Shaping a nanobody against a Nocardia DUF4288 protein

The target is a DUF4288 domain-containing protein from Nocardia, and the sequence used may be just one domain of it. The site comprises an exposed strand, a helix bearing both acidic and hydrophobic side chains, and nearby loop residues. All structures and outcomes here are computed predictions rather than measurements.

Target: MAKSPYIAITLFKFTSDAPDHVPLYREDTTLVYAESEEEARELAEVNFRSDEGSYKNEAGDSITVTPTAIIDVTASLTSDLSEGGDLYSRHFRDFEAYSKWETLLDD

Starting nanobody: QVQLVESGGGLVQAGGSLRLSCAASGSISDIRGMGWYRQAPGKQRELVATISNADTTDYADSVKGRFTISRDNAKNTVYLQMNSLKPEDTAVYYCRHFIKDLGVVQAYWGQGTQVTVSS

The predicted pose of the binder on its target:
Amino acid sequence: MAKSPYIAITLFKFTSDAPDHVPLYREDTTLVYAESEEEARELAEVNFRSDEGSYKNEAGDSITVTPTAIIDVTASLTSDLSEGGDLYSRHFRDFEAYSKWETLLDD
Amino acid sequence: QVQLVESGGGLVQAGGSLRLSCAASGSISDIRGMGWYRQAPGKQRELVATISNADTTDYADSVKGRFTISRDNAKNTVYLQMNSLKPEDTAVYYCRHFIKDLGVVQAYWGQGTQVTVSS
Repeated sequence: MAKSPYIAITLFKFTSDAPDHVPLYREDTTLVYAESEEEARELAEVNFRSDEGSYKNEAGDSITVTPTAIIDVTASLTSDLSEGGDLYSRHFRDFEAYSKWETLLDD
Repeated sequence: QVQLVESGGGLVQAGGSLRLSCAASGSISDIRGMGWYRQAPGKQRELVATISNADTTDYADSVKGRFTISRDNAKNTVYLQMNSLKPEDTAVYYCRHFIKDLGVVQAYWGQGTQVTVSS
């Protein structure tokens, strides 16, 4: 079977042992080549878990990376990526909720 | 290109042990995980065990407590220690590497090694 492009959306939580820390979250969009959606989910799971760990930042704080959720795994909208094209779309209705968290939307 | 070569299969009596190895060669940039799968005659290929580059492991229920997956990053090699083997473990065992190259995640399969467990 030929491999096709899939898009995986994953969420990670970064926590610190520093006093008064506030957790940071990272959402990744990852290109996964697989022969099926089932295989793509397996690949996404392995890649997702590989980011678990801890490190020290420049201030000496211990930072823990916790794989939190796989949000979505789905076929890319465009199968031949050599010339670009649409990759991923998700519909929603609640713009107020979106506006509260999307900092790139505000000036 | 990545090539995967399995070794260590063979014929063993029930209750015995085998250790499978799988080495990867070629242009390898970032191995995210490695795994073992098996396919018995007339059955679908099934997961046996995976290990991530953070050493997170996952095992099929049928092998928990009997099989142990491990890796050697310096050699780009994954191992499967199989203890307390049963006739039901008879299958072709396939190695798999999960690789991230230039931001793209893919998996590669080995050609397989036969494991036969006699009663």

Numbering runs sequentially along each chain, not by an antibody scheme. Initially, the nanobody's CDR3 pairs with the target strand at L31 and Y33, while CDR1, CDR2 and part of CDR3 meet the helix between target E39 and D51. Each trial mutates the parent, the best nanobody so far.

The first trial is G33A, in CDR1. For this variant, binding to the target is predicted to improve. Glycine and alanine both only graze target V46, so the contacts do not explain the gain, though alanine may steady the backbone. G33A is carried forward.

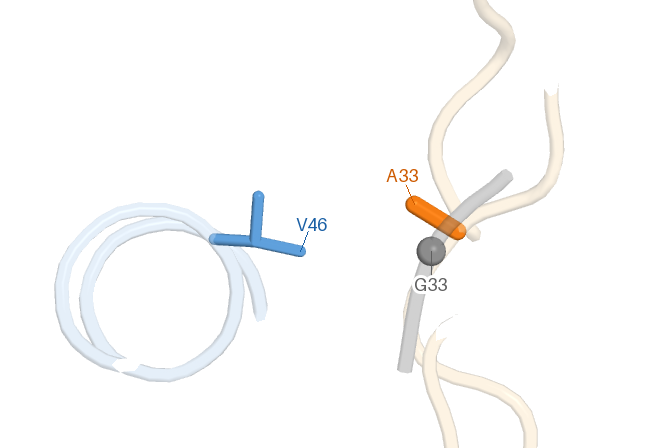
G33A near target V46, with the old side chain gray, the new one orange and target residues blue. These views use one predicted model apiece and draw its polar contacts as dashes; the text follows the consensus of the predictions, so the two can differ.

Trial 2 makes V104P in CDR3. The modelled interface is plausibly far less stable. Valine rests against target L31 and Y33, whereas the proline variant has no reliably modelled pose. Proline restricts the backbone and may disrupt the strand pairing next door.

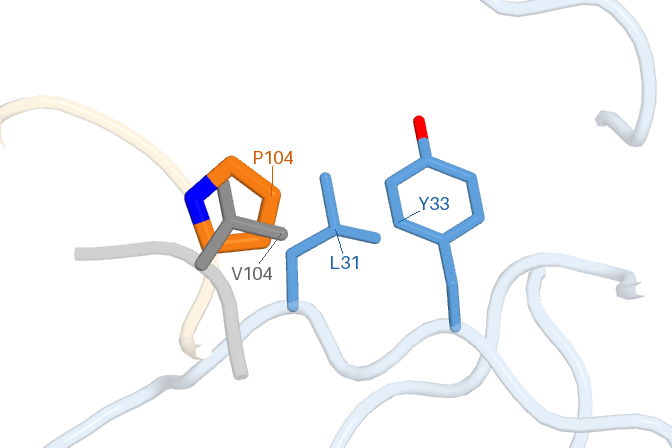
V104P with target L31 and Y33.

Trial 3 combines R32K/F98Y, in CDR1 and CDR3. This variant is predicted to bind less strongly than the parent. R32 hydrogen-bonds to target N47 and S50 and forms a salt bridge with D51, but lysine only leans on S50. Y98 keeps phenylalanine's packing on target E42, L43 and V46 and adds a hydrogen bond to E42, while binder K100 gains one to target N47. Losing arginine's network is a likely cost, although the two mutations cannot be separated.

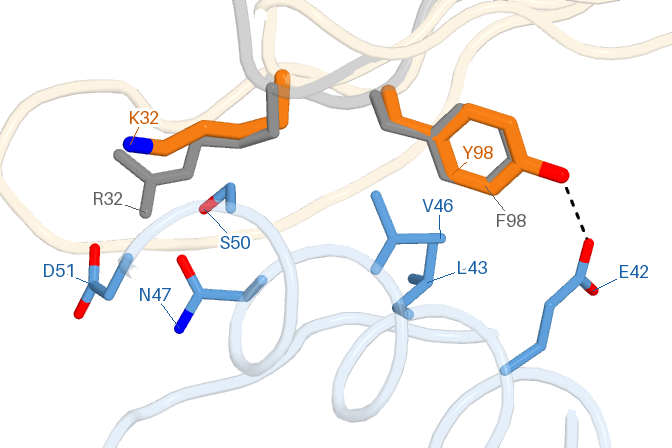
R32K/F98Y with target E42, L43, V46, N47, S50 and D51.

Trial 4 makes R32D alone. Predicted binding deteriorates sharply, and no dependable pose emerges. Aspartate is presumably too short to replace arginine's hydrogen bonds, and it brings a negative charge toward the former salt-bridge partner, target D51.

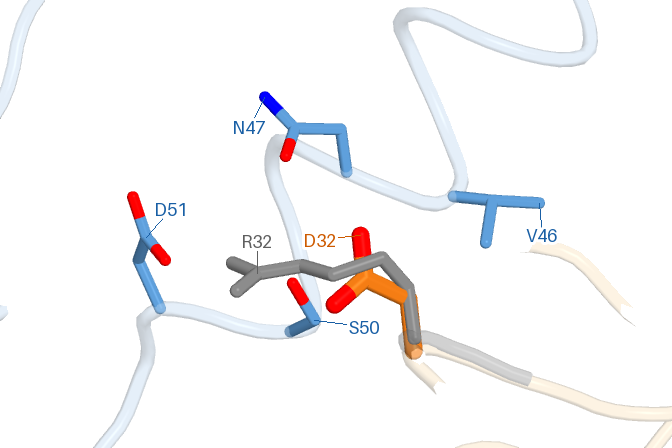
R32D with target V46, N47, S50 and D51.

After N53H, the CDR2 mutation of trial 5, the modelled interface is plausibly as stable as before. Asparagine only brushes target S50; histidine packs against it and hydrogen-bonds to its backbone, and binder V105 gains contact with target V32. These additions bring no clear benefit, so the parent keeps N53.

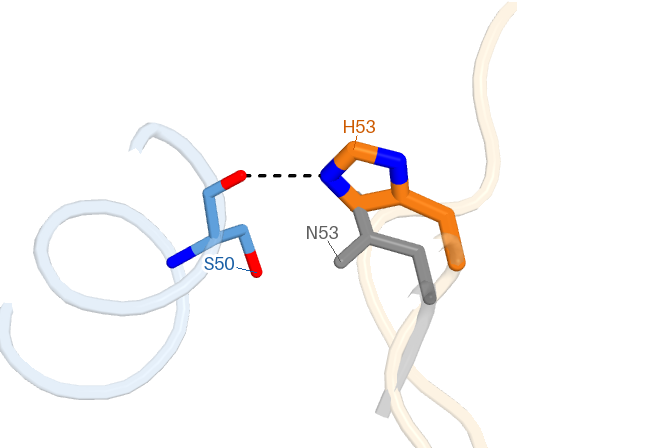
N53H with target S50.

Trial 6 introduces V104F. The variant is expected to bind much less strongly than the parent. Phenylalanine still lies on target L31 and Y33, but binder V105 loses its backbone hydrogen bond with target L31, and binder R32 loses a hydrogen bond to target N47 and rearranges its bonding to S50. The ring may fit only by displacing the nanobody.

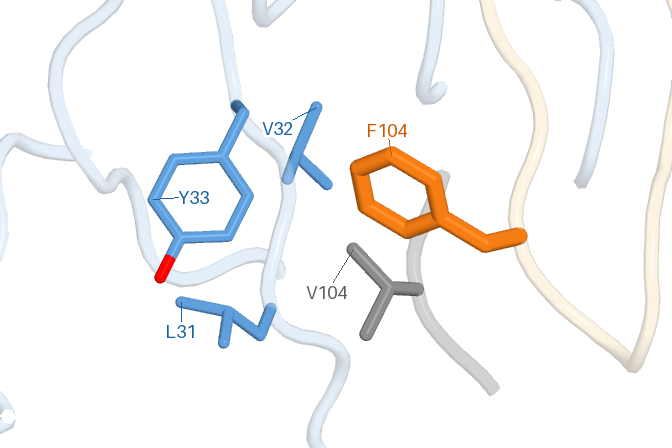
V104F with target L31, V32 and Y33.

Trial 7 pairs A54K in CDR2 with L102E in CDR3. Binding is predicted to improve. A54 has no persistent target contact, whereas lysine just reaches target S50 and E52, where a positive charge could suit the acidic surroundings. Position 102 makes no lasting contact as either leucine or glutamate. Neither mutation can be credited alone, and both are carried forward.

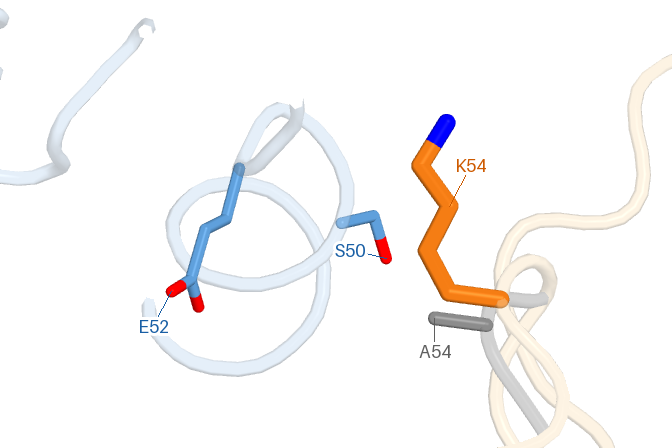
A54K with target S50 and E52.

With G103S in CDR3, trial 8, the computed interface is plausibly much less stable. Glycine lightly touches target T30 and L31. Serine gains a backbone hydrogen bond with L31, but binder K100 and V105 lose their packing on target N47 and L43, respectively. The loop may need a conformation that glycine adopts more easily.

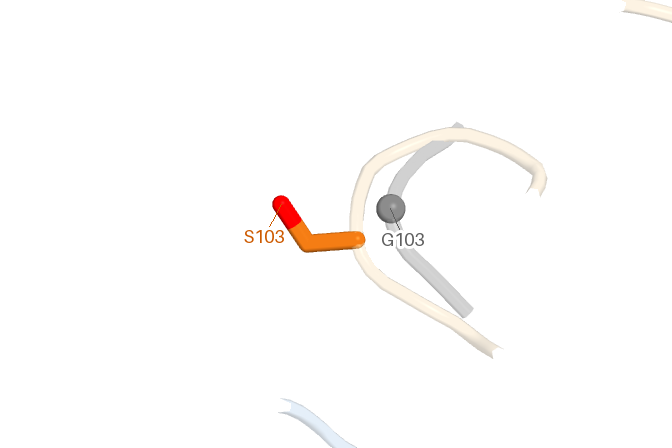
G103S, with no target residue close enough to be drawn.

Trial 9 makes T56I in CDR2. This variant is predicted to bind about as strongly as the parent. Neither side chain engages the target consistently, and binder K100 loses its packing on target N47 without evident cost. T56 stays.

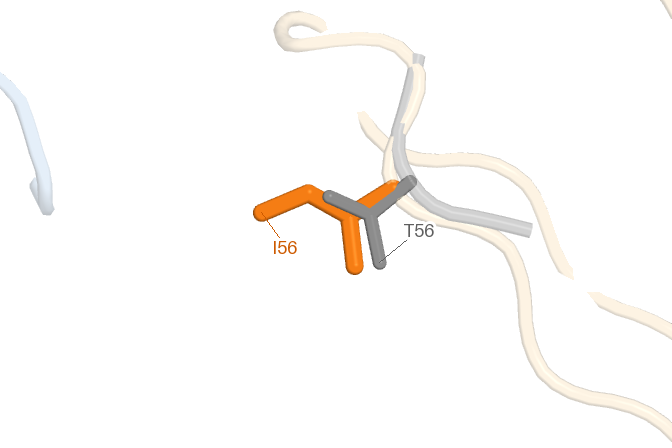
T56I, with no target residue close enough to be drawn.

For R96N, the CDR3 mutation of trial 10, binding is expected to deteriorate greatly. Arginine forms salt bridges with target E39 and E42, while the shorter, neutral asparagine holds no contact. This acidic end of the helix appears to need a positive partner with reach.

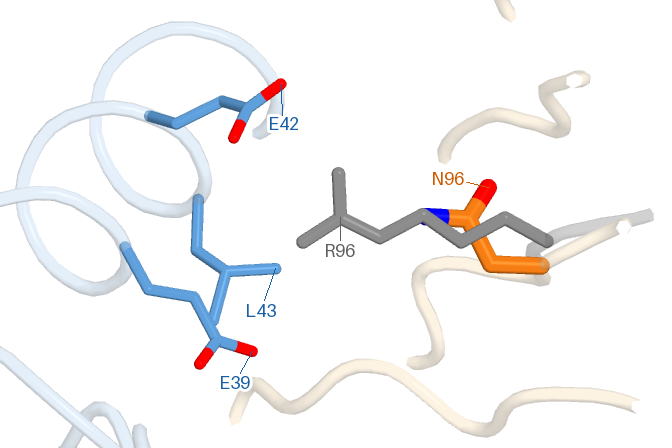
R96N with target E39, E42 and L43.

Trial 11 makes V105A in CDR3. The modelled interface is plausibly less stable. Alanine preserves the backbone hydrogen bonds with target L31 and Y33 but gives up valine's packing on L43 and N47, and binder K100 also slips from N47. The side chain therefore seems to contribute beyond the strand pairing.

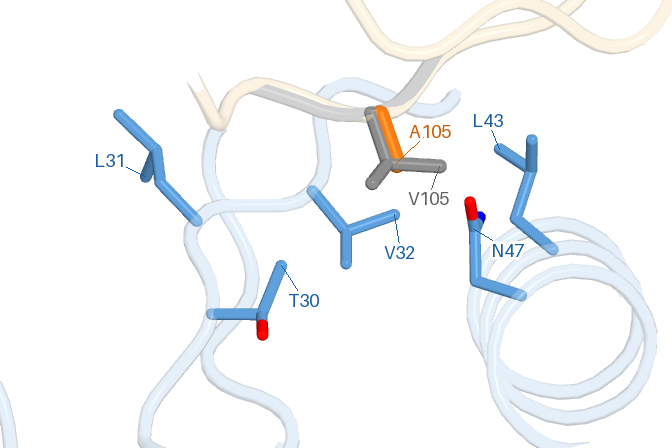
V105A with target T30, L31, V32, L43 and N47.

Trial 12 makes A107G, further along CDR3. The variant is predicted to bind less strongly than the parent. The backbone hydrogen bond to target K3 survives, so the contacts offer no explanation. Glycine may leave this stretch too flexible.

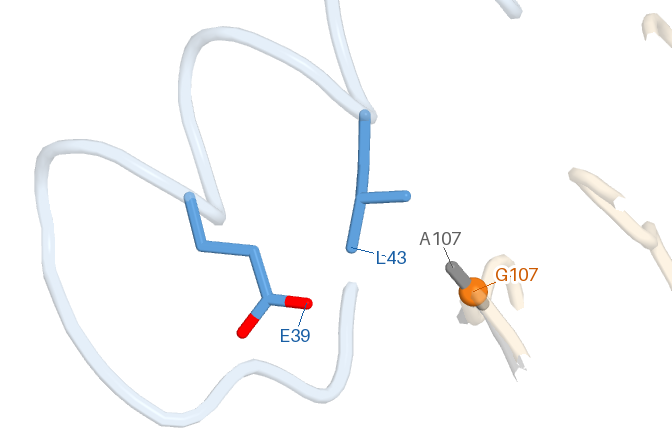
A107G with target E39 and L43.

For F98I in trial 13, predicted binding improves. Isoleucine keeps the hydrophobic contact with target L43 and V46 but drops phenylalanine's contact with E42. Binder N53 now packs on target S50, while framework Y37 loses its hydrogen bond to target E42, and binder K100 and V105 lose packing on target N47 and L43. A compact aliphatic side chain may fit this patch better than a ring, even with those losses. F98I joins the parent.

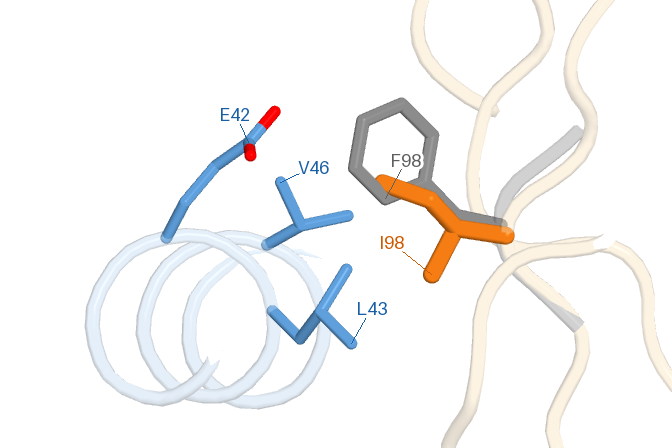
F98I with target E42, L43 and V46.

Trial 14 combines R32Y/V105I. The computed interface is plausibly far less stable. Tyrosine lies against target V46, N47 and S50, but lacks arginine's hydrogen bond to N47 and salt bridge with D51. I105 retains the strand pairing and adds packing on target V32 and L43, while binder N53 loses its packing on target S50. The earlier results at position 32 make the loss of arginine the likelier cause, but V105I is not tested alone.

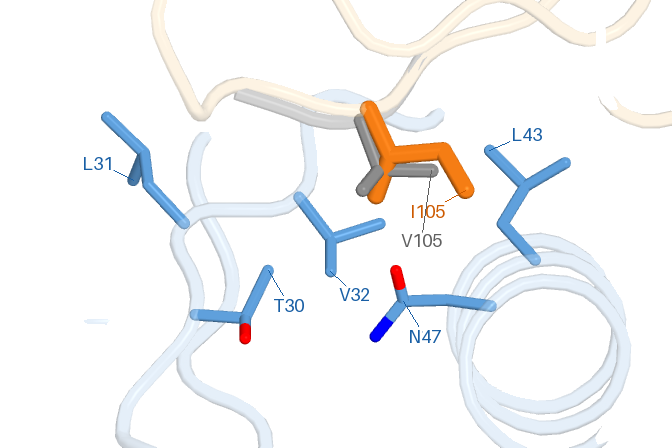
V105I with target T30, L31, V32, L43 and N47.

Trial 15 introduces A107M. The variant is expected to bind much less strongly than the parent. Methionine keeps the backbone hydrogen bond to target K3 and packs on E39 and L43, and binder K100 and V105 regain their packing. However, binder R96 loses its salt bridge with target E39, suggesting that the long side chain intrudes on that charge pair. Together with A107G, this suggests that a small side chain suits the position better than a large one or none.

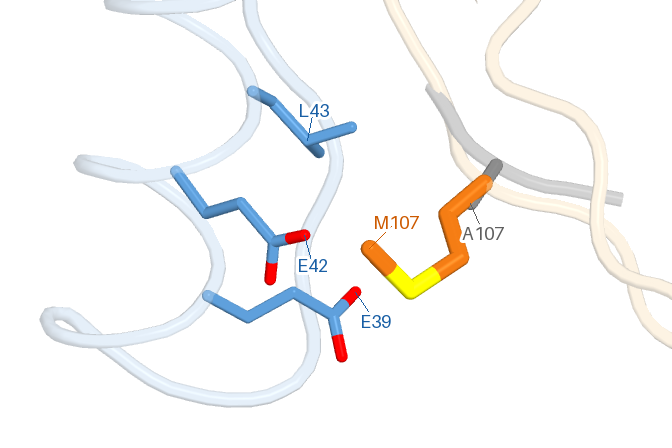
A107M with target E39, E42 and L43.

For V104Y in trial 16, binding is predicted to deteriorate. Tyrosine contacts target L31 and Y33 just as valine does, so the contacts leave the decline unexplained. With proline and phenylalanine also disfavored, valine's compact, strand-favoring shape may be what matters.

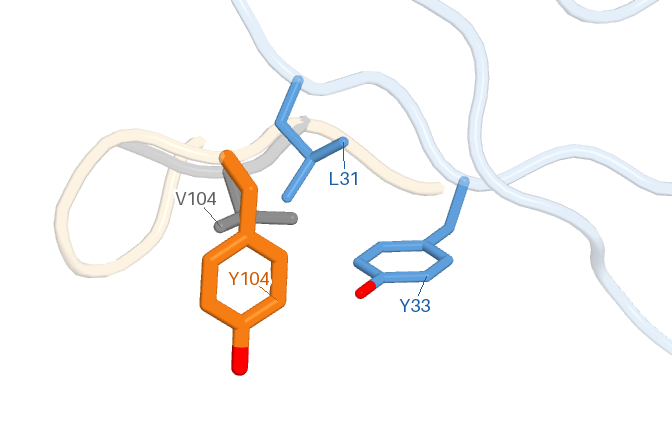
V104Y with target L31 and Y33.

Trial 17 makes G103D. The modelled interface is plausibly less stable. Like serine, aspartate turns glycine's light touch on target T30 and L31 into a backbone hydrogen bond with L31, yet the variant falls behind. This again suggests that glycine's conformational freedom is worth more than the bond.

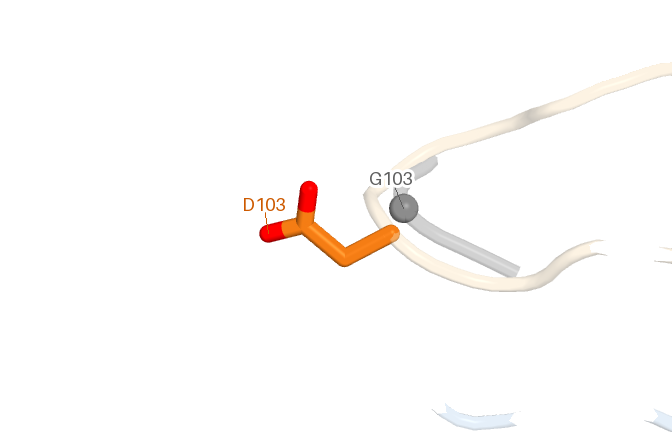
G103D, with no target residue close enough to be drawn.

The best design overall carries G33A/A54K/F98I/L102E and is predicted to bind far better than the starting nanobody. In its confidently modelled interface, binder N53 and K54 hydrogen-bond to the backbone of target S50, and K54 also bonds to and packs on target E52.

Final nanobody: QVQLVESGGGLVQAGGSLRLSCAASGSISDIRAMGWYRQAPGKQRELVATISNKDTTDYADSVKGRFTISRDNAKNTVYLQMNSLKPEDTAVYYCRHIIKDEGVVQAYWGQGTQVTVSS

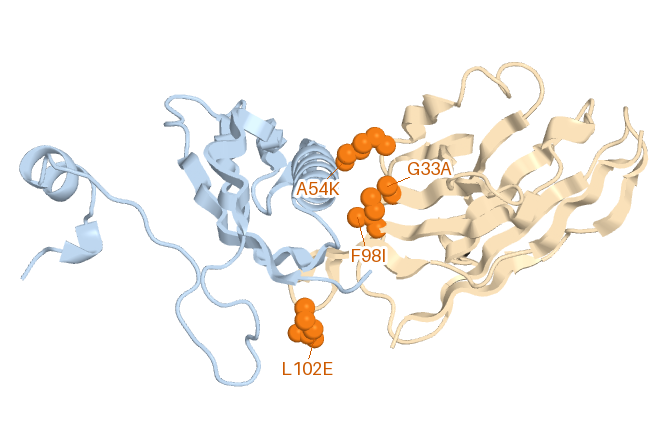
The whole final complex, with the target pale blue, the binder pale orange and side chains that differ from the start as orange spheres.

The predictions favor a binder that places arginines at both ends of the target helix: R96 against target E39 and E42, and R32 against target N47 and D51. Between them, aliphatic I98 covers target L43 and V46. Along the target strand, they favor valines at binder positions 104 and 105, the latter pairing through its backbone with target L31 and Y33, while binder Q106 and A107 hold target K3. Glycine suits binder position 103, alanine suits 33 and 107, and K54 and E102 are supported as a pair. The changes to avoid are replacing either arginine, putting proline or an aromatic ring at 104, trimming 105, giving 103 a side chain, and shrinking 107 or making it bulky. Extra contacts are a poor guide if they disturb the salt bridges or strand pairing already in place.